# Minibinder mutations against Flavobacteriia shikimate kinase

The target was shikimate kinase from Flavobacteriia.

Target sequence: MVEQNVILIGFMGVGKTSLGKKLARKLELDFVDTDEIIEQREGKTISVIFEQQGEGYFRNLELNLIDELLKEKGKSESKVISVGGGLPIYNGLSDKLNALGVTIYLQRPAKELFNRLVNAKEQRPLVKKLKEDELLSYIENTLEIREPVYKQAHFVLDRTQQEVNTILKILEEA

Starting binder: DKELKKIVFKILKKYGFDESEIKAIYRLFQEKLEALGKENFSKKELAKILQNAILQYIIYEYGKNQ

Predicted complex (target, then binder):
Amino acid sequence: MVEQNVILIGFMGVGKTSLGKKLARKLELDFVDTDEIIEQREGKTISVIFEQQGEGYFRNLELNLIDELLKEKGKSESKVISVGGGLPIYNGLSDKLNALGVTIYLQRPAKELFNRLVNAKEQRPLVKKLKEDELLSYIENTLEIREPVYKQAHFVLDRTQQEVNTILKILEEA
Amino acid sequence: DKELKKIVFKILKKYGFDESEIKAIYRLFQEKLEALGKENFSKKELAKILQNAILQYIIYEYGKNQ
């Protein structure tokens, strides 16, 4: 049994949930997603939280959740934890995540993140069309700001390393 | 400002967002204005801040996966 939490960090759309679920099955650990926990506890989607209470309130919910997980570390079974893309950026949470478990940044180039986002099945055609040029630029600029924080993770994995068996080997040698 | 809110809501409706989405984006927009200060907003600045709020919402809402 892995004795530490495994924490997946990365931009929205990088595939943290899919990879995290596969990793959790292989490690025989529970998989949790911080955005889903927050939505369950609030009884509403994060979009509704933004509307009713604002982004700052949401960032405080993220802080409170991580503080709670830190207090419970070592008292319950370890988990594979996917954190929201903005979570490590605010409230000094990058350091707290490194204390919570083994942190892994799933790195992808901005253009790949853009393509994954643009090709999502649920996107509206009009919104997709109108935002392509601006969306890529926004992702590039946001990633430039965020990546120095993401790279504070214990491990930074490029696309070729973002595979379950590779991560398992990394975790064994850590 | 109630007049700014009406203008922003009309713009967001033309983008094709529904009422719940518009309210979420507008809240993000307001918070960005508050974080930047109160006295210096030209029409160009407001448009850029609104664009950033729209793009933030799109990335969050359309970038979340299973």

All structures and outcomes here were predicted by computation, and none was measured experimentally.

## Phe17Leu, Lys23Tyr, Glu31Gln and Lys64Arg

With these four mutations, computed binding went down from the starting design, which remained the incumbent. Binder Lys23 had rested against target Glu51, and binder Glu31 had hydrogen-bonded to the backbone of target Glu55, while positions 17 and 64 had made only glancing contact. The mutant could not be placed reliably on the target, so the cause was unclear.

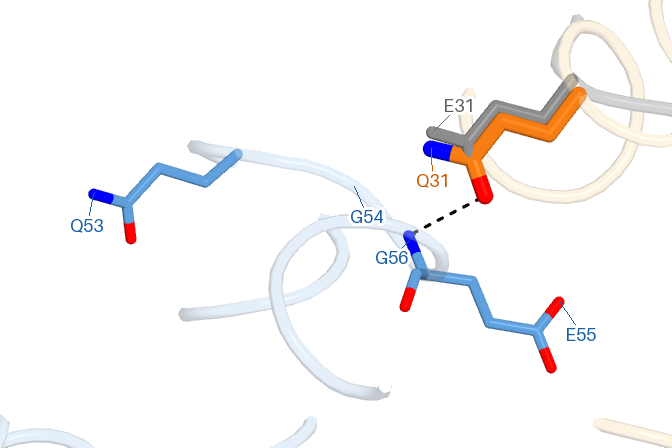
Glu31Gln, with the old side chain in gray, the new one in orange, and target Gln53, Gly54, Glu55 and Gly56 in blue. Each close-up shows one of several predicted models, with close polar atoms joined by dashes; the description keeps to bonds found in a majority of the models.

## Ile58Asn

The predicted effect of Ile58Asn was negative. The isoleucine, in the binder's third helix, had only grazed target Val127, yet the asparagine design had no dependable bound arrangement. A polar residue with low helix propensity may have unsettled the binder itself.

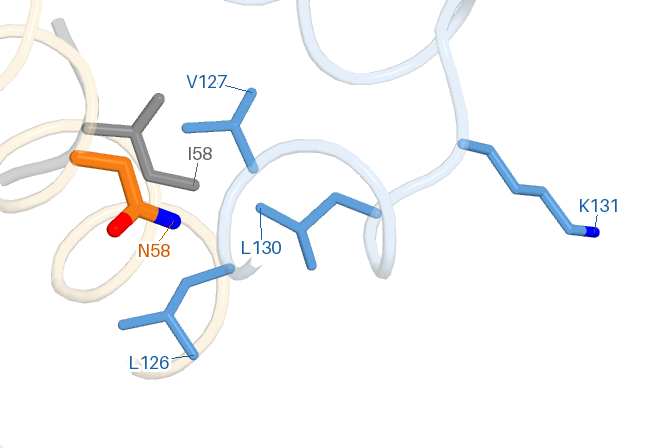
Ile58Asn with target Leu126, Val127, Leu130 and Lys131.

## Asn52Leu

Asn52Leu left computed binding about level. Leucine turned a faint contact between the third helix and target Tyr138 into real packing, but this brought no evident benefit and was not kept.

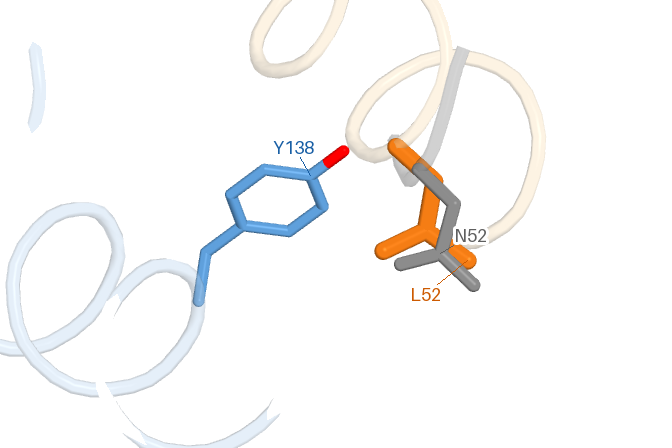
Asn52Leu beside target Tyr138.

## Ala24Val

Computed binding went up sharply with Ala24Val, and this design became the incumbent. In the binder's second helix, alanine had touched target Glu51, whereas valine reached target Ser47 and Phe50. Its two extra methyl groups probably filled space against that surface, outweighing the loss of binder Arg27's contact with Phe50.

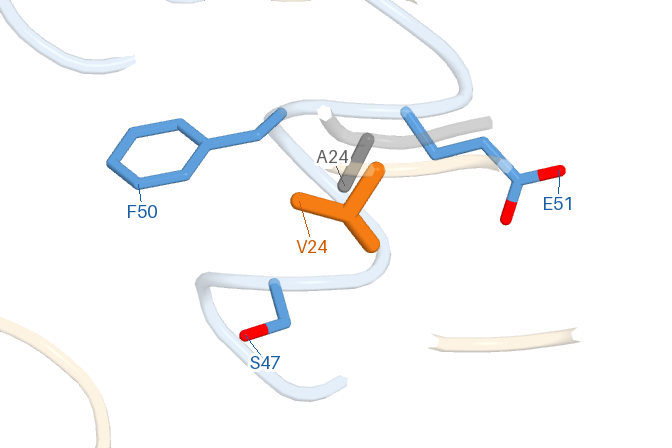
Ala24Val with target Ser47, Phe50 and Glu51.

## Glu31Arg, Leu55Tyr, Ile59Leu and Gln66Glu

This design was expected to be a much weaker binder than the incumbent. Binder Tyr55 added a hydrogen bond to target Glu134, and the terminal Glu66 gained a salt bridge to target Arg116 but lost a backbone bond to target Lys16. Binder position 59 no longer reached target Leu135.

Binder Arg31 bonded to the backbone of target Phe50, Glu51 and Gln52, while binder Arg27 lost its bonds to the latter two. The arginines may have competed for one site, although no single mutation could be blamed.

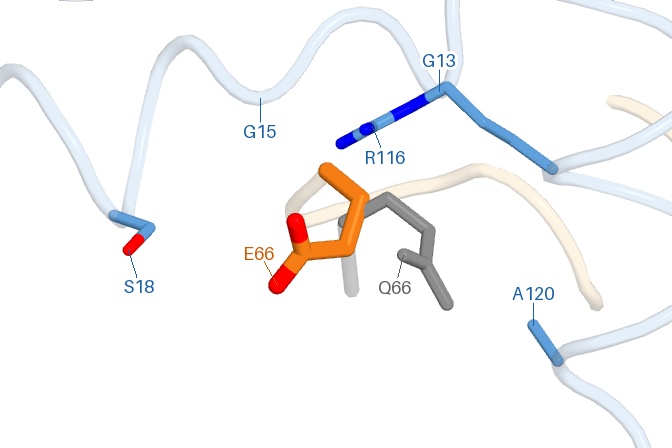
Gln66Glu with target Gly13, Gly15 and Arg116.

## Phe17Val, Leu28Asp, Gln51His and Tyr60Met

Together these mutations had a strongly negative predicted effect, and no trustworthy complex emerged. In the incumbent, binder Phe17 had lain against target Leu126, Leu28 against target Phe50, and Tyr60 against target Met12 and Ile46, while Gln51 had hydrogen-bonded to target Glu134. Putting a charged aspartate beside the Phe50 ring was one plausible cost among several.

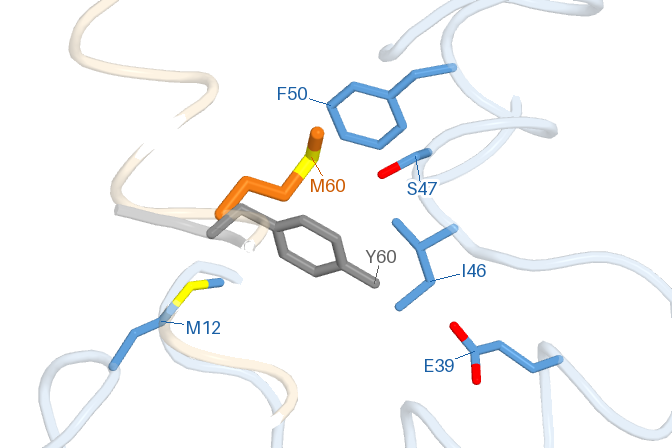
Tyr60Met with target Met12, Ile46 and Phe50.

## Asn52Met, Tyr57Asn, Tyr60Asn and Gln66Asp

Computed binding went down steeply with this combination. Binder Met52 only brushed target Tyr138, Asn57 made no lasting contact, and Asn60 gave up the tyrosine's packing on target Met12 and Ile46. A salt bridge from binder Asp66 to target Arg116 did not rescue the design. Replacing two helical aromatics with asparagines may have cost both nonpolar contact and helix stability.

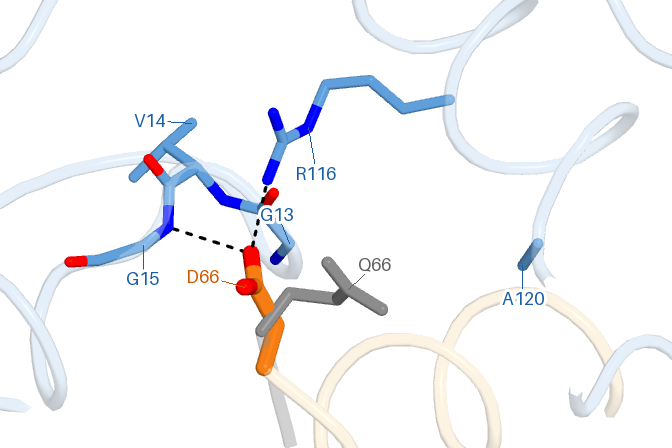
Gln66Asp with target Gly13, Val14, Gly15 and Arg116.

## Ile59Val

The predicted effect of Ile59Val was positive, and it joined Ala24Val in the incumbent. This third-helix position kept its contacts with target Phe11, Met12 and Tyr138 and exchanged target Leu135 for Leu117. The shorter branched side chain may have let the helix sit more comfortably on this hydrophobic patch.

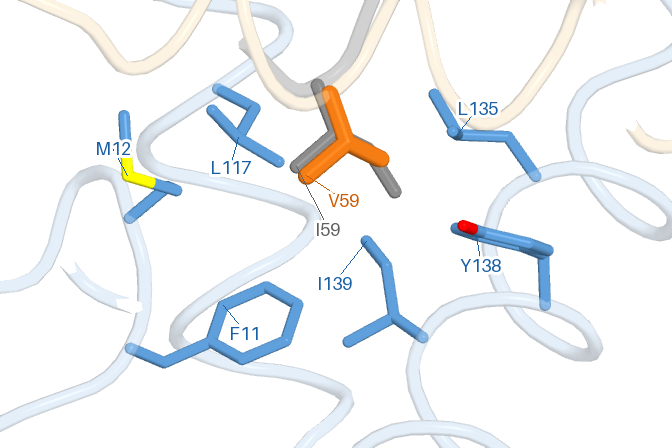
Ile59Val among target Phe11, Met12, Leu117, Leu135 and Tyr138.

## Lys64Arg

Lys64Arg was expected to give a weaker binder. In the binder's tail, lysine had skimmed target Met12, and arginine just as lightly met target Glu39. Other contacts shifted, including the loss of binder Leu28's packing on target Phe50, so the cost may have been indirect.

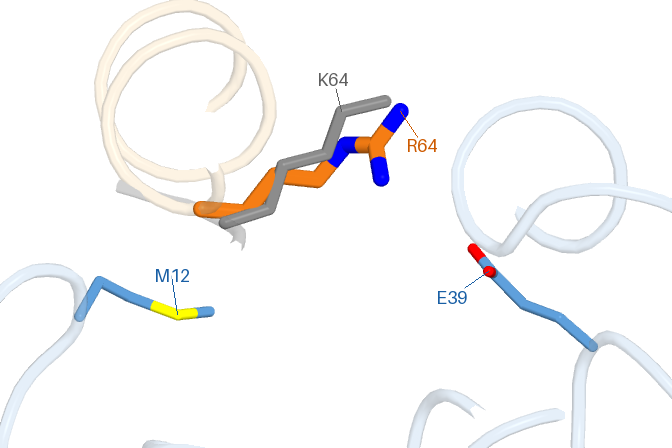
Lys64Arg with target Met12 and Glu39.

## Lys23Met, Arg27Tyr, Gln51Ile and Tyr62Arg

These mutations sent computed binding far down. Binder Met23 still touched target Glu51, but Tyr27 lacked arginine's hydrogen bonds to the backbone of target Glu51, Gln52 and Gln53, and binder Ile51 traded a hydrogen bond with target Glu134 for packing. Binder Arg62 replaced tyrosine's contacts along target Gln123 to Leu126 with a salt bridge to target Glu122, close to the like charge of target Arg124. Lost bonds and repulsion could both have contributed.

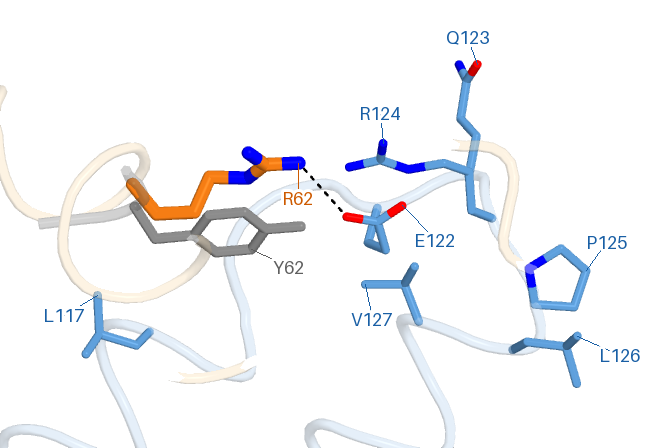
Tyr62Arg with target Leu117 and Glu122 through Val127.

## Tyr15Arg

The predicted effect of Tyr15Arg was roughly neutral, and the incumbent stayed. In the binder's first helix, tyrosine had lain across target Val127, Lys129 and Leu130, whereas arginine hydrogen-bonded to the Lys129 backbone. New contacts from binder Phe17 and Glu21 to the same lysine may have offset the lost packing.

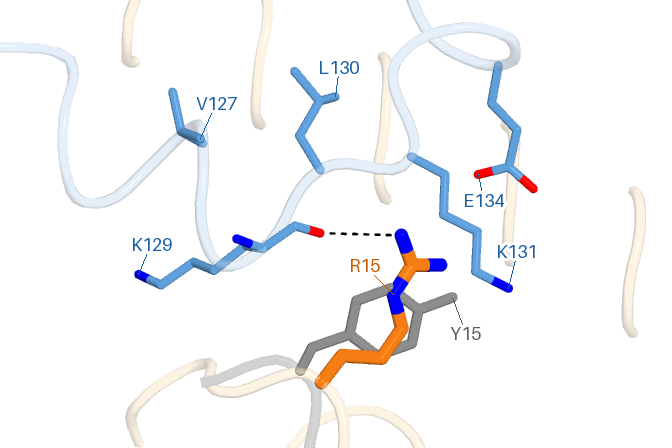
Tyr15Arg with target Val127, Lys129, Leu130 and Glu134.

## Glu21Tyr, Gln51Lys, Leu55His and Tyr60Ile

A far weaker binder was expected from these mutations. Binder position 21 lost its salt bridge to target Arg124, while Lys51 gained one to target Glu134. Binder His55 kept leucine's neighbours, including target Leu130, Leu135 and Tyr138, but its polar ring probably suited them less well. Binder Ile60 retained target Phe50 and lost Met12 and Ile46, another possible cost.

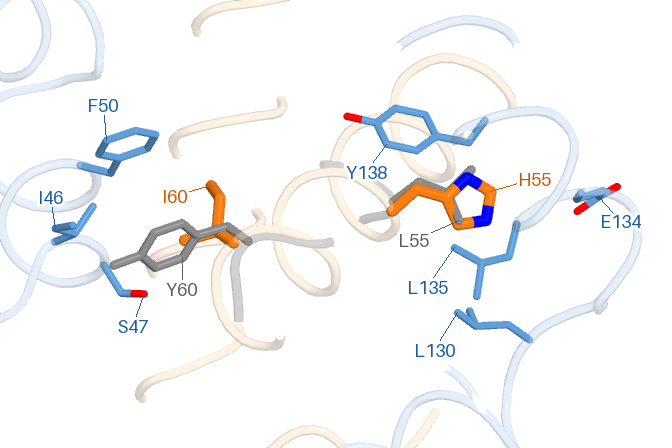
Leu55His and Tyr60Ile with target Ile46, Phe50, Leu130, Leu135 and Tyr138.

## Arg27Glu

Arg27Glu alone drove computed binding down sharply. From the binder's second helix, arginine had donated hydrogen bonds to the backbone of target Glu51, Gln52 and Gln53, whereas glutamate merely leaned on Glu51. These residues end a target helix, where exposed carbonyls and the acidic Glu51 probably welcomed a positive charge and repelled a negative one.

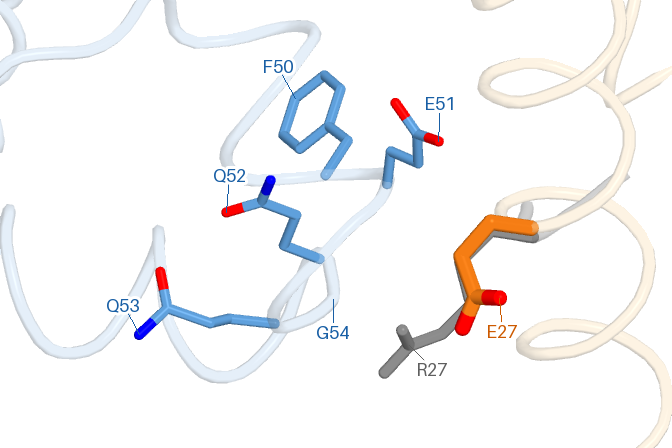
Arg27Glu with target Phe50 through Gly54.

## Ile58Val

Computed binding hardly moved with Ile58Val, which was not adopted at this point. Valine kept the contact with target Leu130 and lost target Leu135, while binder Val59 lost target Met12 and Leu117. Unlike the earlier asparagine, a smaller nonpolar residue appeared to be tolerated.

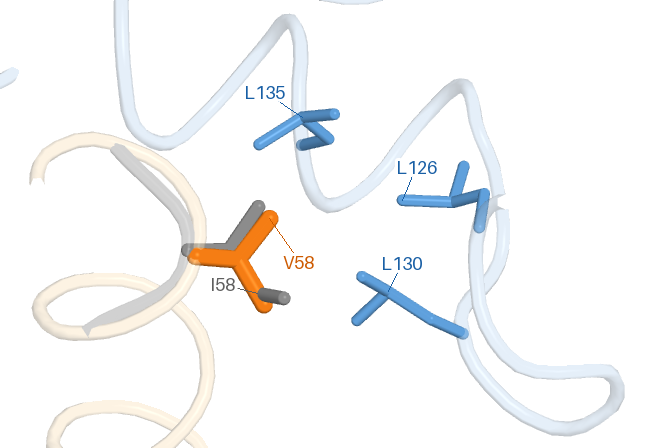
Ile58Val with target Leu126, Leu130 and Leu135.

## Lys64Tyr

Lys64Tyr had a large negative predicted effect. Where lysine had scarcely touched the target, tyrosine packed against target Asp35 and Glu39 and hydrogen-bonded to the latter. However, binder Leu28 again lost target Phe50, and binder Val59 lost target Met12. As with arginine, a bulkier residue turning toward Glu39 may have pulled the binder off more useful contacts.

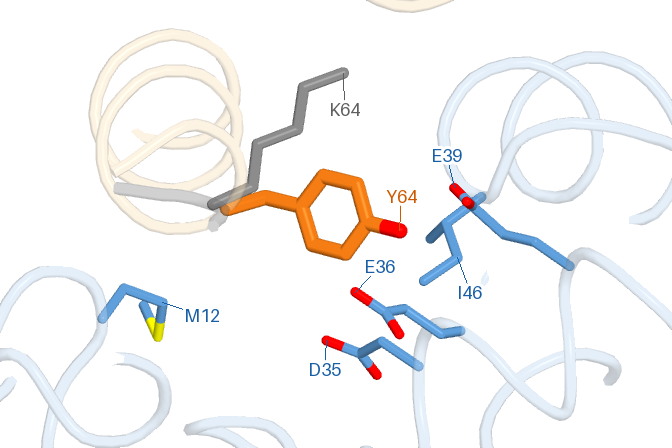
Lys64Tyr with target Met12, Asp35 and Glu39.

## Tyr15Arg, Lys23Arg, Val24Ala and Tyr62Ala

Computed binding went down for this design. Binder Arg15 again bonded to the backbone of target Lys129, and Arg23 added a salt bridge to target Glu51. Of tyrosine's partners, binder Ala62 kept only target Gln123, while position 24 shifted from target Ser47 to Glu51. Undoing Ala24Val was a likely cost, though it was not isolated here.

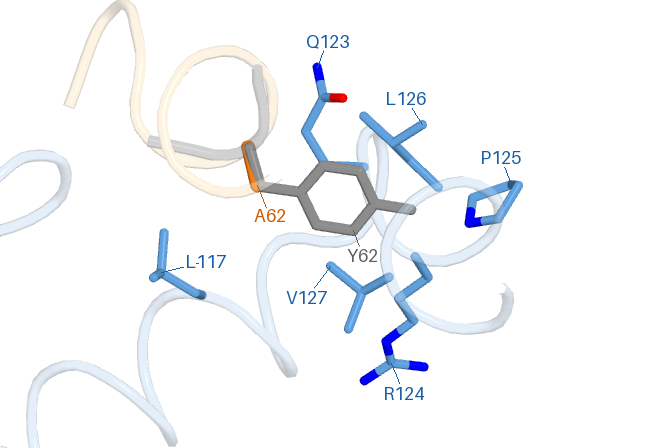
Tyr62Ala with target Leu117 and Gln123 through Val127.

## Tyr15Arg, Ser20Phe, Ile58Val and Tyr62Ala

This design was expected to be a stronger binder, and all four mutations entered the incumbent. In the second helix, Ser20 had made no stable contact, but phenylalanine covered target Ser47, Val48 and Glu51. Binder Arg15 bonded to the backbone of target Lys129 and formed a salt bridge with target Glu134. Binder Ala62 kept only target Gln123, while Val58 met target Leu126, Val127 and Leu130, perhaps helped by removal of the tyrosine ring.

Tyr15Arg and Ile58Val had each been neutral alone, so Phe20 was a plausible contributor, but the gain could only be assigned to the set.

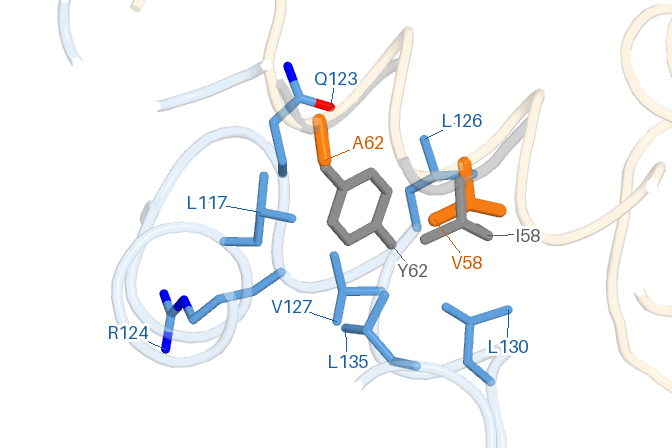
Tyr62Ala and Ile58Val with target Gln123, Leu126, Val127 and Leu130.

## Arg27Lys

Arg27Lys made little difference to computed binding, and the incumbent kept its arginine. Lysine stayed against target Glu51 and Gly54 without arginine's hydrogen bonds to the target backbone. Set beside Arg27Glu, this suggested that positive charge mattered more than those particular bonds.

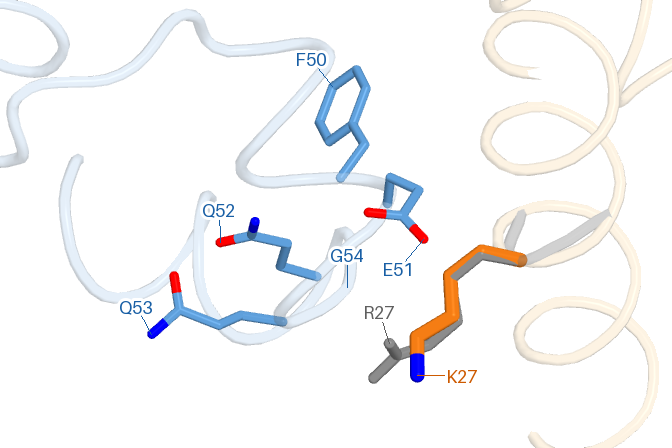
Arg27Lys with target Phe50 through Gly54.

## The final design and what the predictions favored

The best design carried Tyr15Arg, Ser20Phe, Ala24Val, Ile58Val, Ile59Val and Tyr62Ala. Its modelled interface was confident, and it was expected to be a much stronger binder than the starting design.

Final binder: DKELKKIVFKILKKRGFDEFEIKVIYRLFQEKLEALGKENFSKKELAKILQNAILQYVVYEAGKNQ

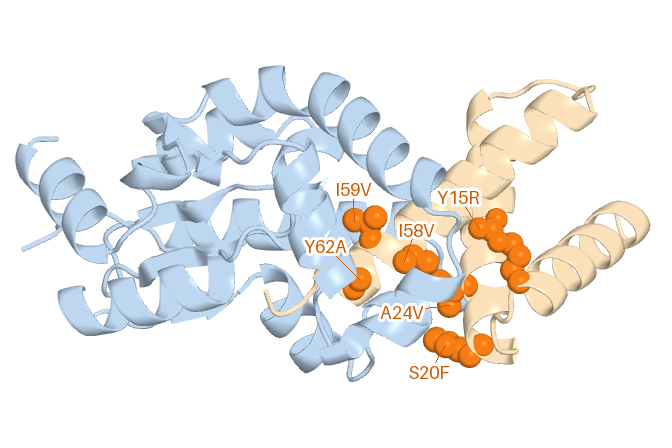
The final complex, with the target in pale blue, the binder in pale orange and side chains that differ from the start as orange spheres.

The predictions favored closely fitted nonpolar side chains on two target surfaces. Around target Ser47 and Phe50, valine at binder position 24 had the clearest support, alongside Leu28 and, less certainly, Phe20. Against target Phe11, Met12, Leu117 and Tyr138, valine was preferred to isoleucine at binder position 59, flanked by a branched nonpolar residue at 58. Binder Leu55 and Tyr60 also looked worth keeping, although, like Leu28, they were replaced only in combinations.

Among polar contacts, the predictions favored arginine or lysine at binder position 27, facing the target helix end at Glu51 to Gln53. They disfavored glutamate there, asparagine at binder position 58, and arginine or tyrosine in place of binder Lys64. New salt bridges did not rescue designs that also disturbed the nonpolar contacts or the hold on that helix end.